# A nanobody against a Eubacteriales phage protein

How does a binder grip a surface that mixes charged side chains, small nonpolar patches and exposed backbone? This site on a phage protein from Eubacteriales offers helices bearing glutamates and lysines beside a loop and a short strand. Polar groups that give up water need new partners, while nonpolar groups need a close fit.

The target sequence: MKYNKSEIMKSAWEMVRKIKCSMSRALKEAWAEAKIKAMKSIKFVDGMEITSPNGFTRILNRWTKYDRDRVYINGGSRKGDGYVELNTGRAHLNGTLVYQEQIAEMILNMDFGA

The starting nanobody: QVQLVETGGGLVQPGGSLRLSCTASGFTVEYYTMTWYRQAPGKQRELVAVIIGINGRTNYTDSVRGRFTISRDNTKNMVYLQMNSLKPEDTAVYYCNVQFGSSWGQGTQVTVSS

Co-folded model of the target and the binder:
């Protein structure tokens, strides 16, 4: 997967201008947005690995039963990081850590074959 | 810095309509799942509506389905909640949030009373 570094840099500079944040902060956000956007072209496969923009790698497992269709975020702690309910778009995370939130958003943007 | 500013609340009679606006800065609403929550006095904050990821799929809590519509304007970096057929039980402070963000705005008061 290739990223357009020029477009990422442009996005970062626009953030600096519009919201007066540091260039370092703007770059982190612009890269996260690019990685989230890239998920639109990624087809979900049960058991696949995912890596957050800030470097945390986790394993995704899909579980479907009755009216629930969930993607669990595993491979970190024993309790896991939580899950995303695909039918509602809600994340049920075992915390508010940045990587958990980033992975949840990446999942919500993936191709689930419908 | 992520900031969310809600506007458009007010006093309205039962059966009336309001449109809430959420102005976002520090991130691009297009890439993230955005939510409206509400909190009535003495109650816990509850999810009202969600617009999911870049594709913009929507979902609603049952009590508002068919009456409320979440939408966004990516060019203005704004999210909206169109509220129709308002009932007294819709009275609450309404907040928008990026689903995974920890930043909350002041909210906007909606009061439905005769």
């Amino acid at each position: 997967m290739k990223y357009n570094k020029s477009e990422i840099m442009k996005s970062a500079w626009e953030m600096v201008r519009k919201i007066k944040c540091s260039m370092s902060r703007a770059l982190k956000e612009a890269w996260a947005e690019a990685k989230i956007k890239a998920m639109k072209s990624i087809k979900f496969v049960d058991g696949m690995e995912i890596t957050s923009p800030n470097g945390f790698t986790r394993i995704l497992n899909r579980w479907t039963k009755y009216d629930r269709d969930r993607v669990y975020i595993n491979g970190g702690s024993r309790k896991g990081d939580g899950y995303v309910e695909l039918n509602t778009g809600r994340a049920h995370l075992n915390g508010t850590l940045v990587y958990q939130e980033q992975i949840a958003e990446m999942i919500l943007n993936m191709d689930f074959g419908a | 810095q992520v900031q969310l500013v809600e506007t458009g609340g007010g006093l309205v009679q039962p059966g009336g309509s309001l449109r809430l606006s959420c102005t976002a800065s520090g991130f691009t609403v297009e890439y993230y799942t955005m939510t409206w929550y509400r909190q009535a006095p003495g109650k816990q904050r509850e999810l009202v509506a969600v617009i999911i990821g870049i594709n913009g799929r929507t979902n609603y809590t049952d009590s508002v389905r068919g009456r409320f519509t979440i939408s966004r304007d990516n060019t203005k970096n704004m999210v909206y909640l169109q509220m129709n057929s308002l009932k007294p039980e819709d009275t609450a402070v309404y907040y928008c949030n990026v689903q995974f963000g920890s930043s909350w705005g002041q909210g906007t008061q909606v009061t439905v009373s005769s």

Numbering runs sequentially along each chain, not by an antibody scheme. Every structure and outcome here is computed, and none is measured at the bench. Each step makes one mutation in the parent, the best design so far.

## Around the three binding loops

Would S102N, in CDR3, hurt the binder's grip on the target? No, it is predicted to improve it. Neither serine nor asparagine here touches the target steadily, so the effect is presumably indirect. The binder's Tyr31 gains a backbone hydrogen bond to target Asn109, and its Ile52 settles against target Thr88. Binder Thr33 trades its hydrogen bonds to target Glu105 for packing against Gly89. S102N is carried forward.

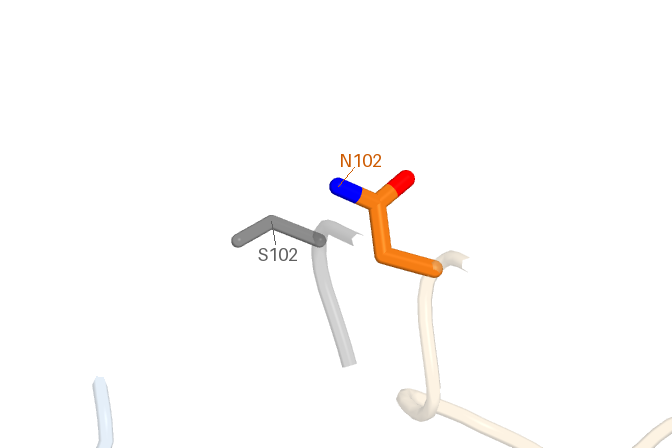
S102N, with no target residue near enough to draw; close-ups show the old side chain in gray, the new in orange and target residues in blue. The close-ups each come from a single predicted structure, whose polar contacts are dashed; the text goes by what most predictions agree on, which may be fewer bonds.

Is R57L, in CDR2, an upgrade or a downgrade? A large predicted downgrade. The binder's Arg57 hydrogen-bonds to the backbone of Leu86 in a target loop. Leucine's side chain cannot make that bond, which may be why the variant finds no convincing placement on the target.

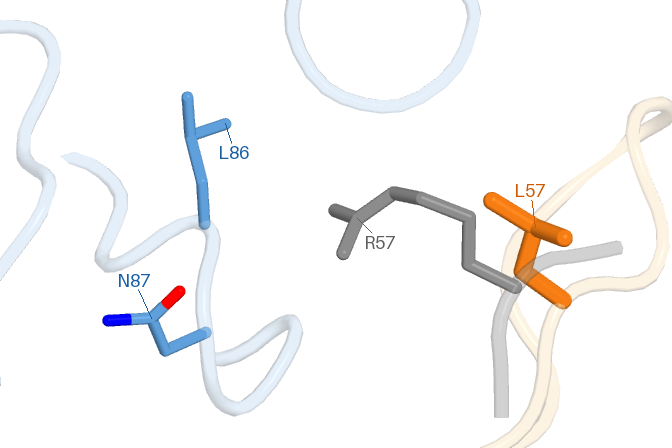
R57L beside target Leu86 and Asn87.

What does T28D, in CDR1, do to binding? It sharply weakens it in the prediction. The binder's Thr28 hydrogen-bonds to target Glu33 through both backbone and side chain. Aspartate would replace a hydroxyl donor with a negative charge facing another, a plausible reason why no reliable complex emerges.

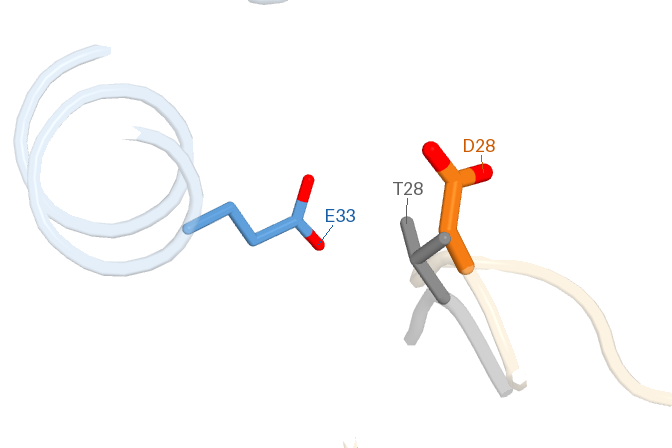
T28D beside target Glu33.

Is the interaction likely to be reinforced by Q99L, in CDR3? No, it is likely to be badly undermined. The binder's Gln99 hydrogen-bonds to the backbone of target Gly89 and Ala91 and rests against Arg90 and Ala91. Its amide can both donate and accept bonds along this strand, whereas leucine's side chain does neither. The variant's position on the target becomes uncertain.

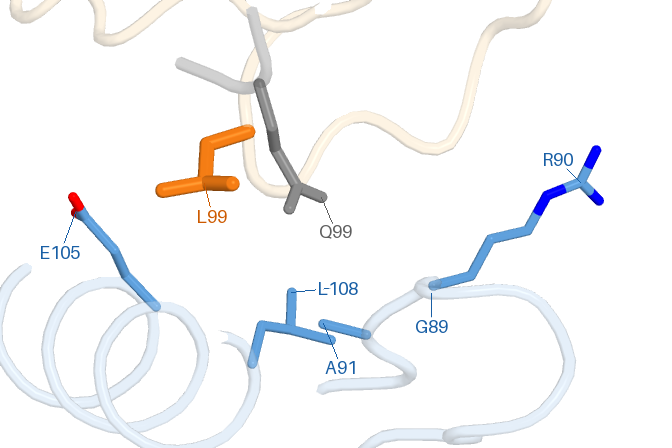
Q99L among target Gly89, Arg90, Ala91, Glu105 and Leu108.

Does R57Q make the binder stick better? No, predicted binding is far worse, with no dependable arrangement of the two chains. Glutamine can donate hydrogen bonds, but it is shorter than arginine and uncharged. Polarity alone seems insufficient to hold the target's Leu86 backbone.

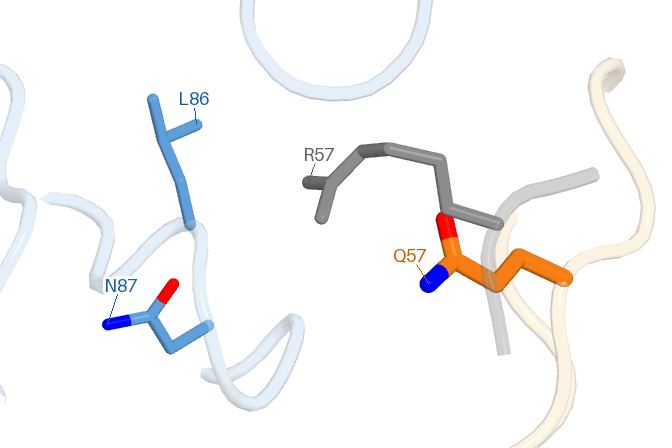
R57Q beside target Leu86 and Asn87.

## CDR1 and CDR2 along the helices and loops

Does T28L hurt binding? Yes, it is predicted to. The binder's Leu28 lies against target Glu33, but the hydrogen bonds that threonine makes there are gone. Elsewhere the contact changes that came with S102N reverse, and binder Tyr32 touches target Glu29. Taken with the aspartate result, this suggests that Glu33 prefers a hydrogen-bond donor opposite it. The parent keeps Thr28.

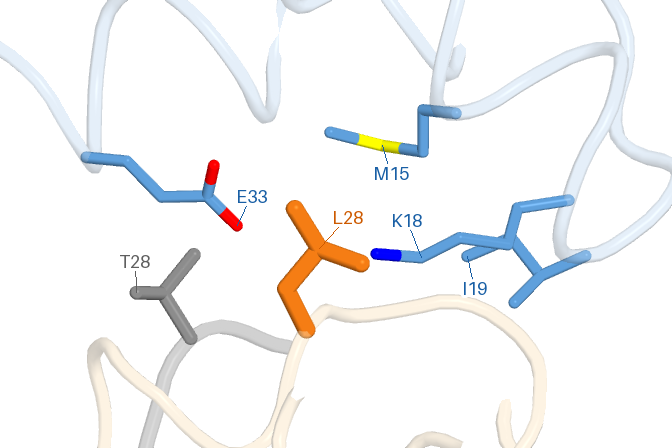
T28L among target Met15, Lys18, Ile19 and Glu33.

Would I52F, in CDR2, hurt the grip? Yes, the expected loss is large. The binder's Ile52 nestles against target Thr88, Gly89 and Leu108. Phenylalanine is also hydrophobic, but its broad, rigid ring probably crowds this patch, and the variant cannot be placed with confidence.

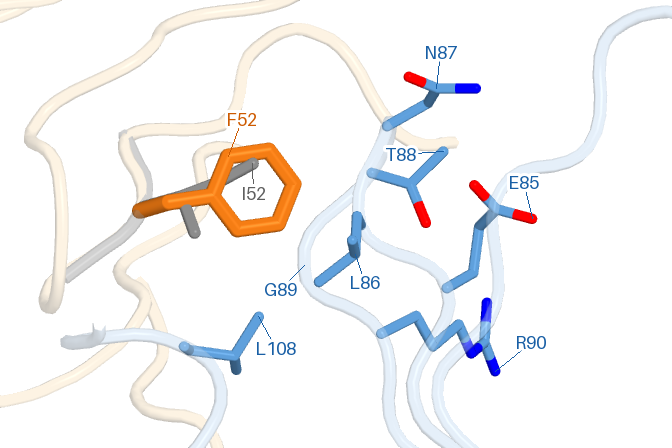
I52F laid onto the parent's pose, near target residues Glu85 through Arg90 and Leu108.

Is Y31W, in CDR1, an upgrade or a downgrade? A steep predicted downgrade, leaving no trustworthy complex. The binder's Tyr31 lies against target Glu33 and Lys37, while its backbone bonds to Asn109. Aromatic rings can rest well on the carbon stems of charged side chains, but tryptophan's larger ring system may not fit the same space.

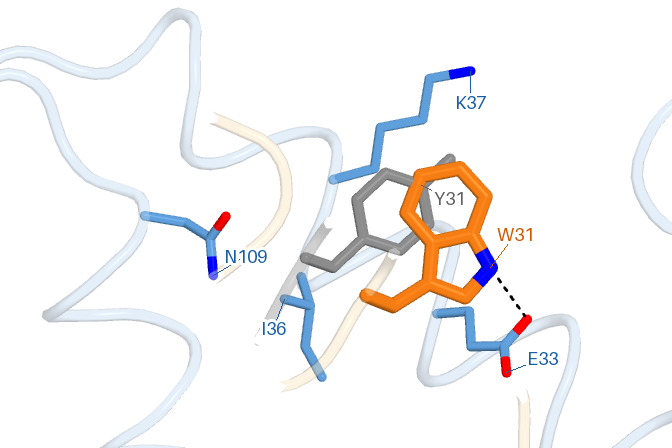
Y31W among target Glu33, Ile36, Lys37 and Asn109.

What does R57E do to binding? It greatly weakens it in the model, and again no convincing placement appears. Arginine presumably donates its hydrogen bond to the carbonyl oxygen of target Leu86. Glutamate reverses the charge and offers only acceptors, a poor match for that oxygen.

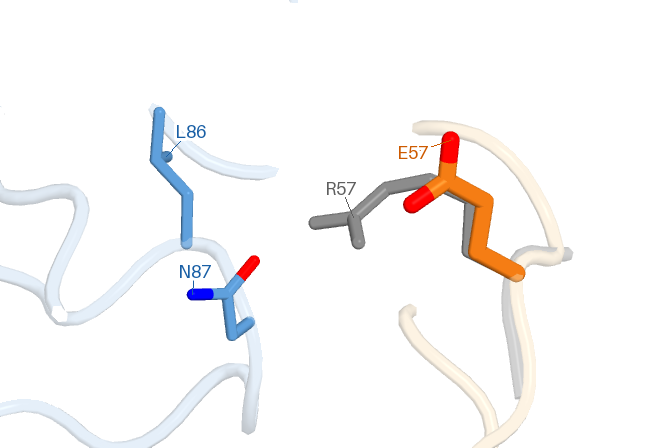
R57E laid onto the parent's pose, beside target Leu86 and Asn87.

Is the interaction likely to be reinforced by N55H, in CDR2? Yes, that is the prediction. The binder's Asn55 hydrogen-bonds to the backbone of target Met110. Histidine instead bonds to the backbone of Lys40 and Asn109 and leans on Lys40. Its ring may help by combining polar nitrogens with a flat packing surface. Binder Tyr32 also gains a hydrogen bond to target Glu33, and Thr33 gains one to the target's Gly89 backbone. The parent is now S102N/N55H.

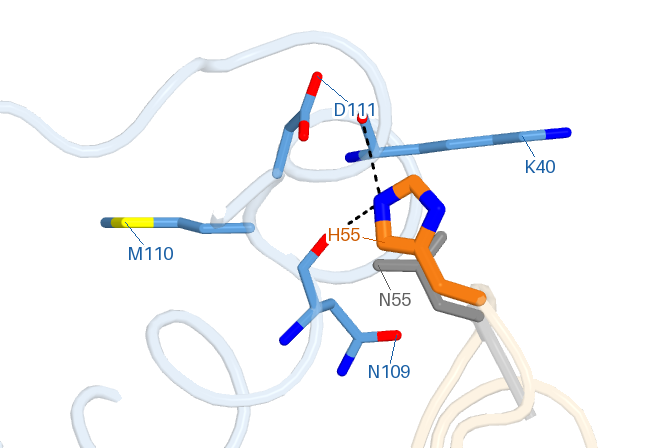
N55H among target Lys40, Asn109, Met110 and Asp111.

Does E30L, in CDR1, make the binder stick better? No, predicted binding stays roughly where it is. Glutamate and leucine alike only graze target Asn109, which probably explains why so large a chemical change matters so little. The parent keeps Glu30.

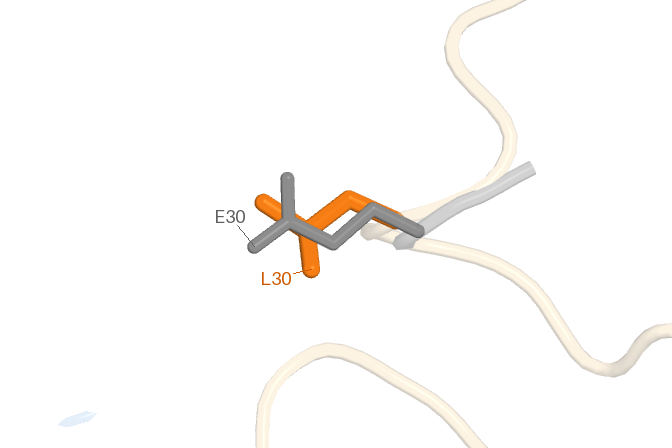
E30L, with no target residue near enough to draw.

Does R57Q hurt binding now that His55 is nearby? Yes, severely, according to the prediction. The bond to the target's Leu86 backbone disappears, Gln57 finds no lasting partner, and the binder shifts. The hydrogen bonds just gained by its Tyr32 and Thr33 go too, as does the packing of its Ile52 on target Thr88. Arginine thus appears to steady contacts well beyond its own.

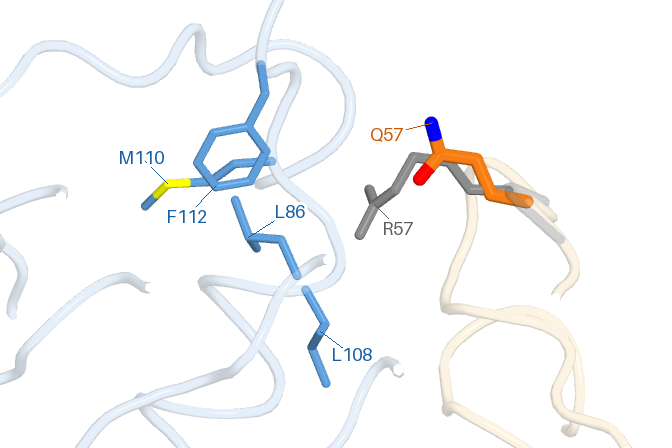
R57Q near target Leu86, Leu108, Met110 and Phe112.

## CDR3 and the wider binding face

Would Q99L hurt the grip of this parent? Yes, a large loss is predicted, and the complex is again uncertain. His55 apparently cannot make up for removing the amide that bonds to the target strand at Gly89 and Ala91.

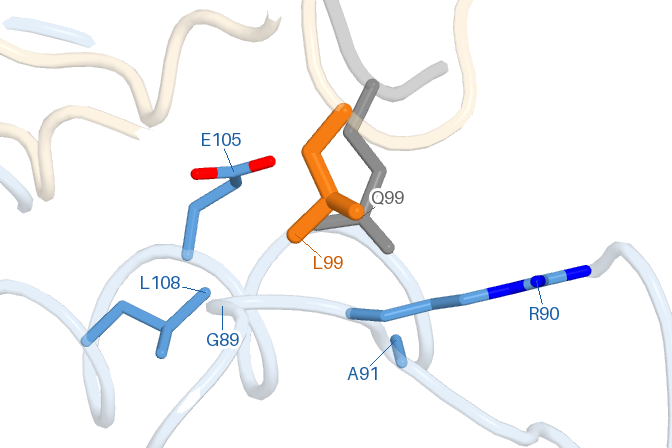
Q99L laid onto the parent's pose, among target Gly89, Arg90, Ala91, Glu105 and Leu108.

Is F100M, in CDR3, an upgrade or a downgrade? A predicted upgrade. The binder's Phe100 spreads over target Ala91, Leu93, Glu101, Ala104 and Glu105, while methionine touches just Glu101 and Gln102. Binder Thr33 leaves target Gly89 and recovers its hydrogen bonds to Glu105. The binder's His55 gains packing against target Asn109, and its Val50 loses touch with Thr88. Perhaps the slimmer, flexible side chain lets the surrounding loops seat better, despite covering less of the target itself. The parent becomes S102N/N55H/F100M.

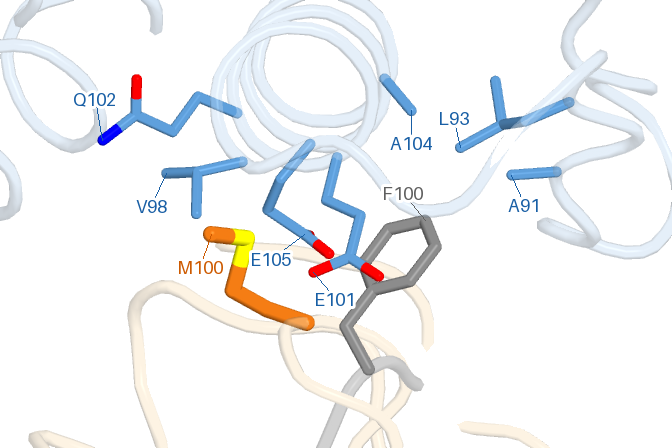
F100M among target Ala91, Leu93, Val98, Glu101, Gln102, Ala104 and Glu105.

What does R57L do in this setting? It again weakens predicted binding drastically, with no reliable placement. The parent still bonds to the target's Leu86 backbone through Arg57, and the gains elsewhere do not seem to free it from that need.

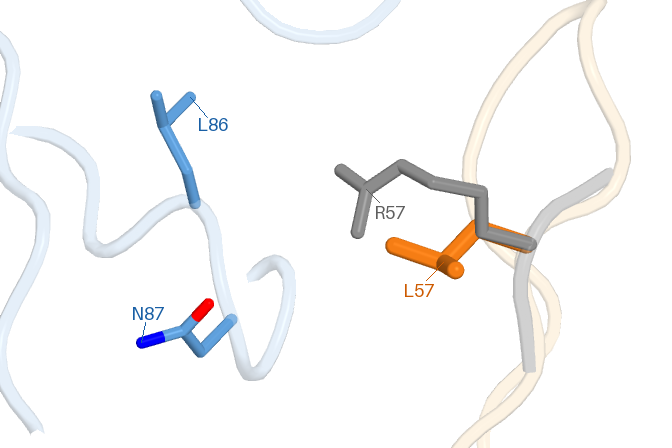
R57L laid onto the parent's pose, beside target Leu86 and Asn87.

Is the interaction likely to be reinforced by Y31F? No, it is likely to be undermined. Phenylalanine lacks only tyrosine's hydroxyl, and it keeps both the packing on target Glu33 and Lys37 and the backbone bond to Asn109. The contacts do not explain the loss. The parent keeps Tyr31.

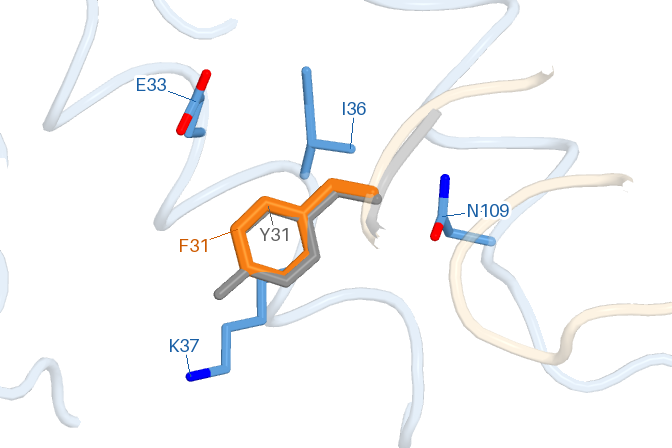
Y31F among target Glu33, Ile36, Lys37 and Asn109.

Does Q99L make the binder stick better with Met100 next door? No, predicted binding is worse, though less dramatically than before. Leucine finds a resting place on target Ala104 and Glu105, and the binder's framework Leu47 touches target Arg90. But the bonds to the target strand are gone, as is the backbone bond from binder Gly101 to target Glu101. The new packing seems inadequate compensation, and Gln99 stays.

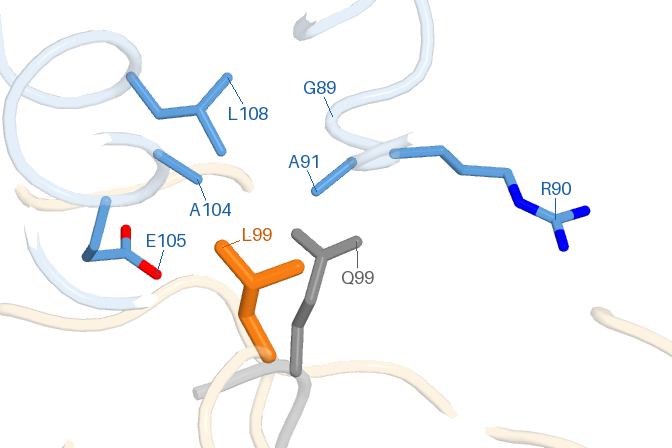
Q99L among target Gly89, Arg90, Ala91, Ala104, Glu105 and Leu108.

Does T33S, in CDR1, hurt binding? Yes, in the prediction it does. Serine keeps the backbone bond to target Glu105, but its hydroxyl switches from Glu105 to the Gly89 backbone. The binder also gains hydrogen bonds from Tyr37 to target Arg90 and from Gln99 to target Glu105, and its Val50 touches target Thr88. These additions do not yield a better design. Threonine's methyl group may help orient the hydroxyl or fill space, and the parent keeps it.

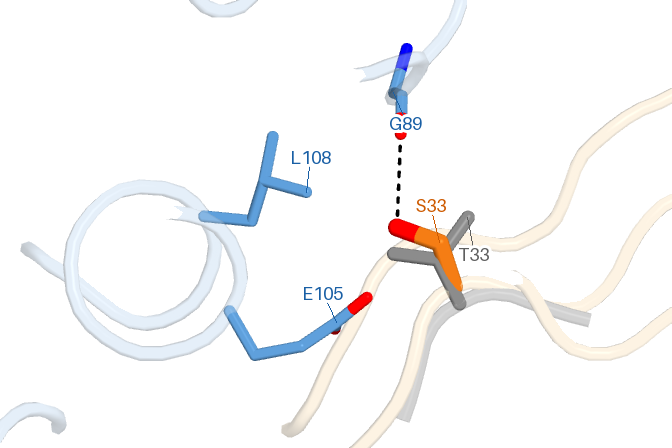
T33S among target Gly89, Glu105 and Leu108.

## The whole interface

The best design is S102N/N55H/F100M. It is predicted to bind far better than the starting nanobody, and its interface is modelled with confidence.

Its sequence: QVQLVETGGGLVQPGGSLRLSCTASGFTVEYYTMTWYRQAPGKQRELVAVIIGIHGRTNYTDSVRGRFTISRDNTKNMVYLQMNSLKPEDTAVYYCNVQMGNSWGQGTQVTVSS

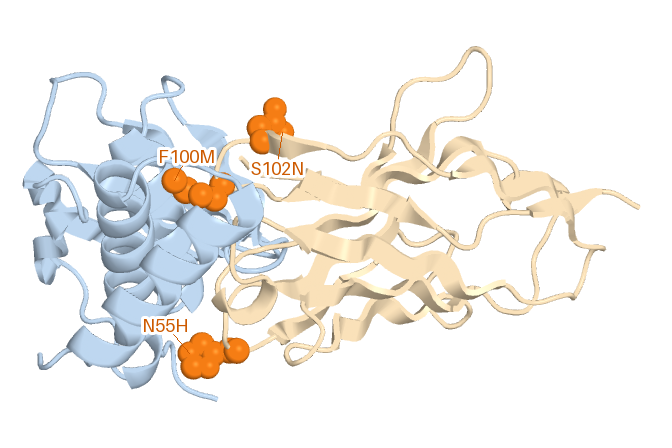
The final complex, with the target in pale blue, the binder in pale orange and the side chains that differ from the start as orange spheres.

So what does this target want? The predictions favor polar side chains that reach its exposed backbone: the binder's Arg57 for target Leu86, Gln99 for Gly89 and Ala91, and His55 for Asn109 and Met110, where its backbone bonds lie in the final design. They also favor threonines at binder positions 28 and 33, offering hydroxyls to target Glu33 and Glu105.

For packing, the predictions favor fit over bulk, with the binder's Tyr31 on target Glu33 and Lys37, Ile52 on Thr88, Gly89 and Leu108, and flexible Met100 on Glu101 and Gln102. Binder Tyr32, Ile54 and Asn59 also contribute contacts but remain untested. At the margins, binder position 30 tolerates leucine, and Asn102 helps without steady contact.

The predictions disfavor an acid facing target Glu33, leucine in place of the binder's hydrogen-bonding residues at 28, 57 and 99, glutamine or glutamate at 57, and larger side chains at 31 and 52. Even trimming the hydroxyl from Tyr31 or the methyl from Thr33 carries a predicted cost.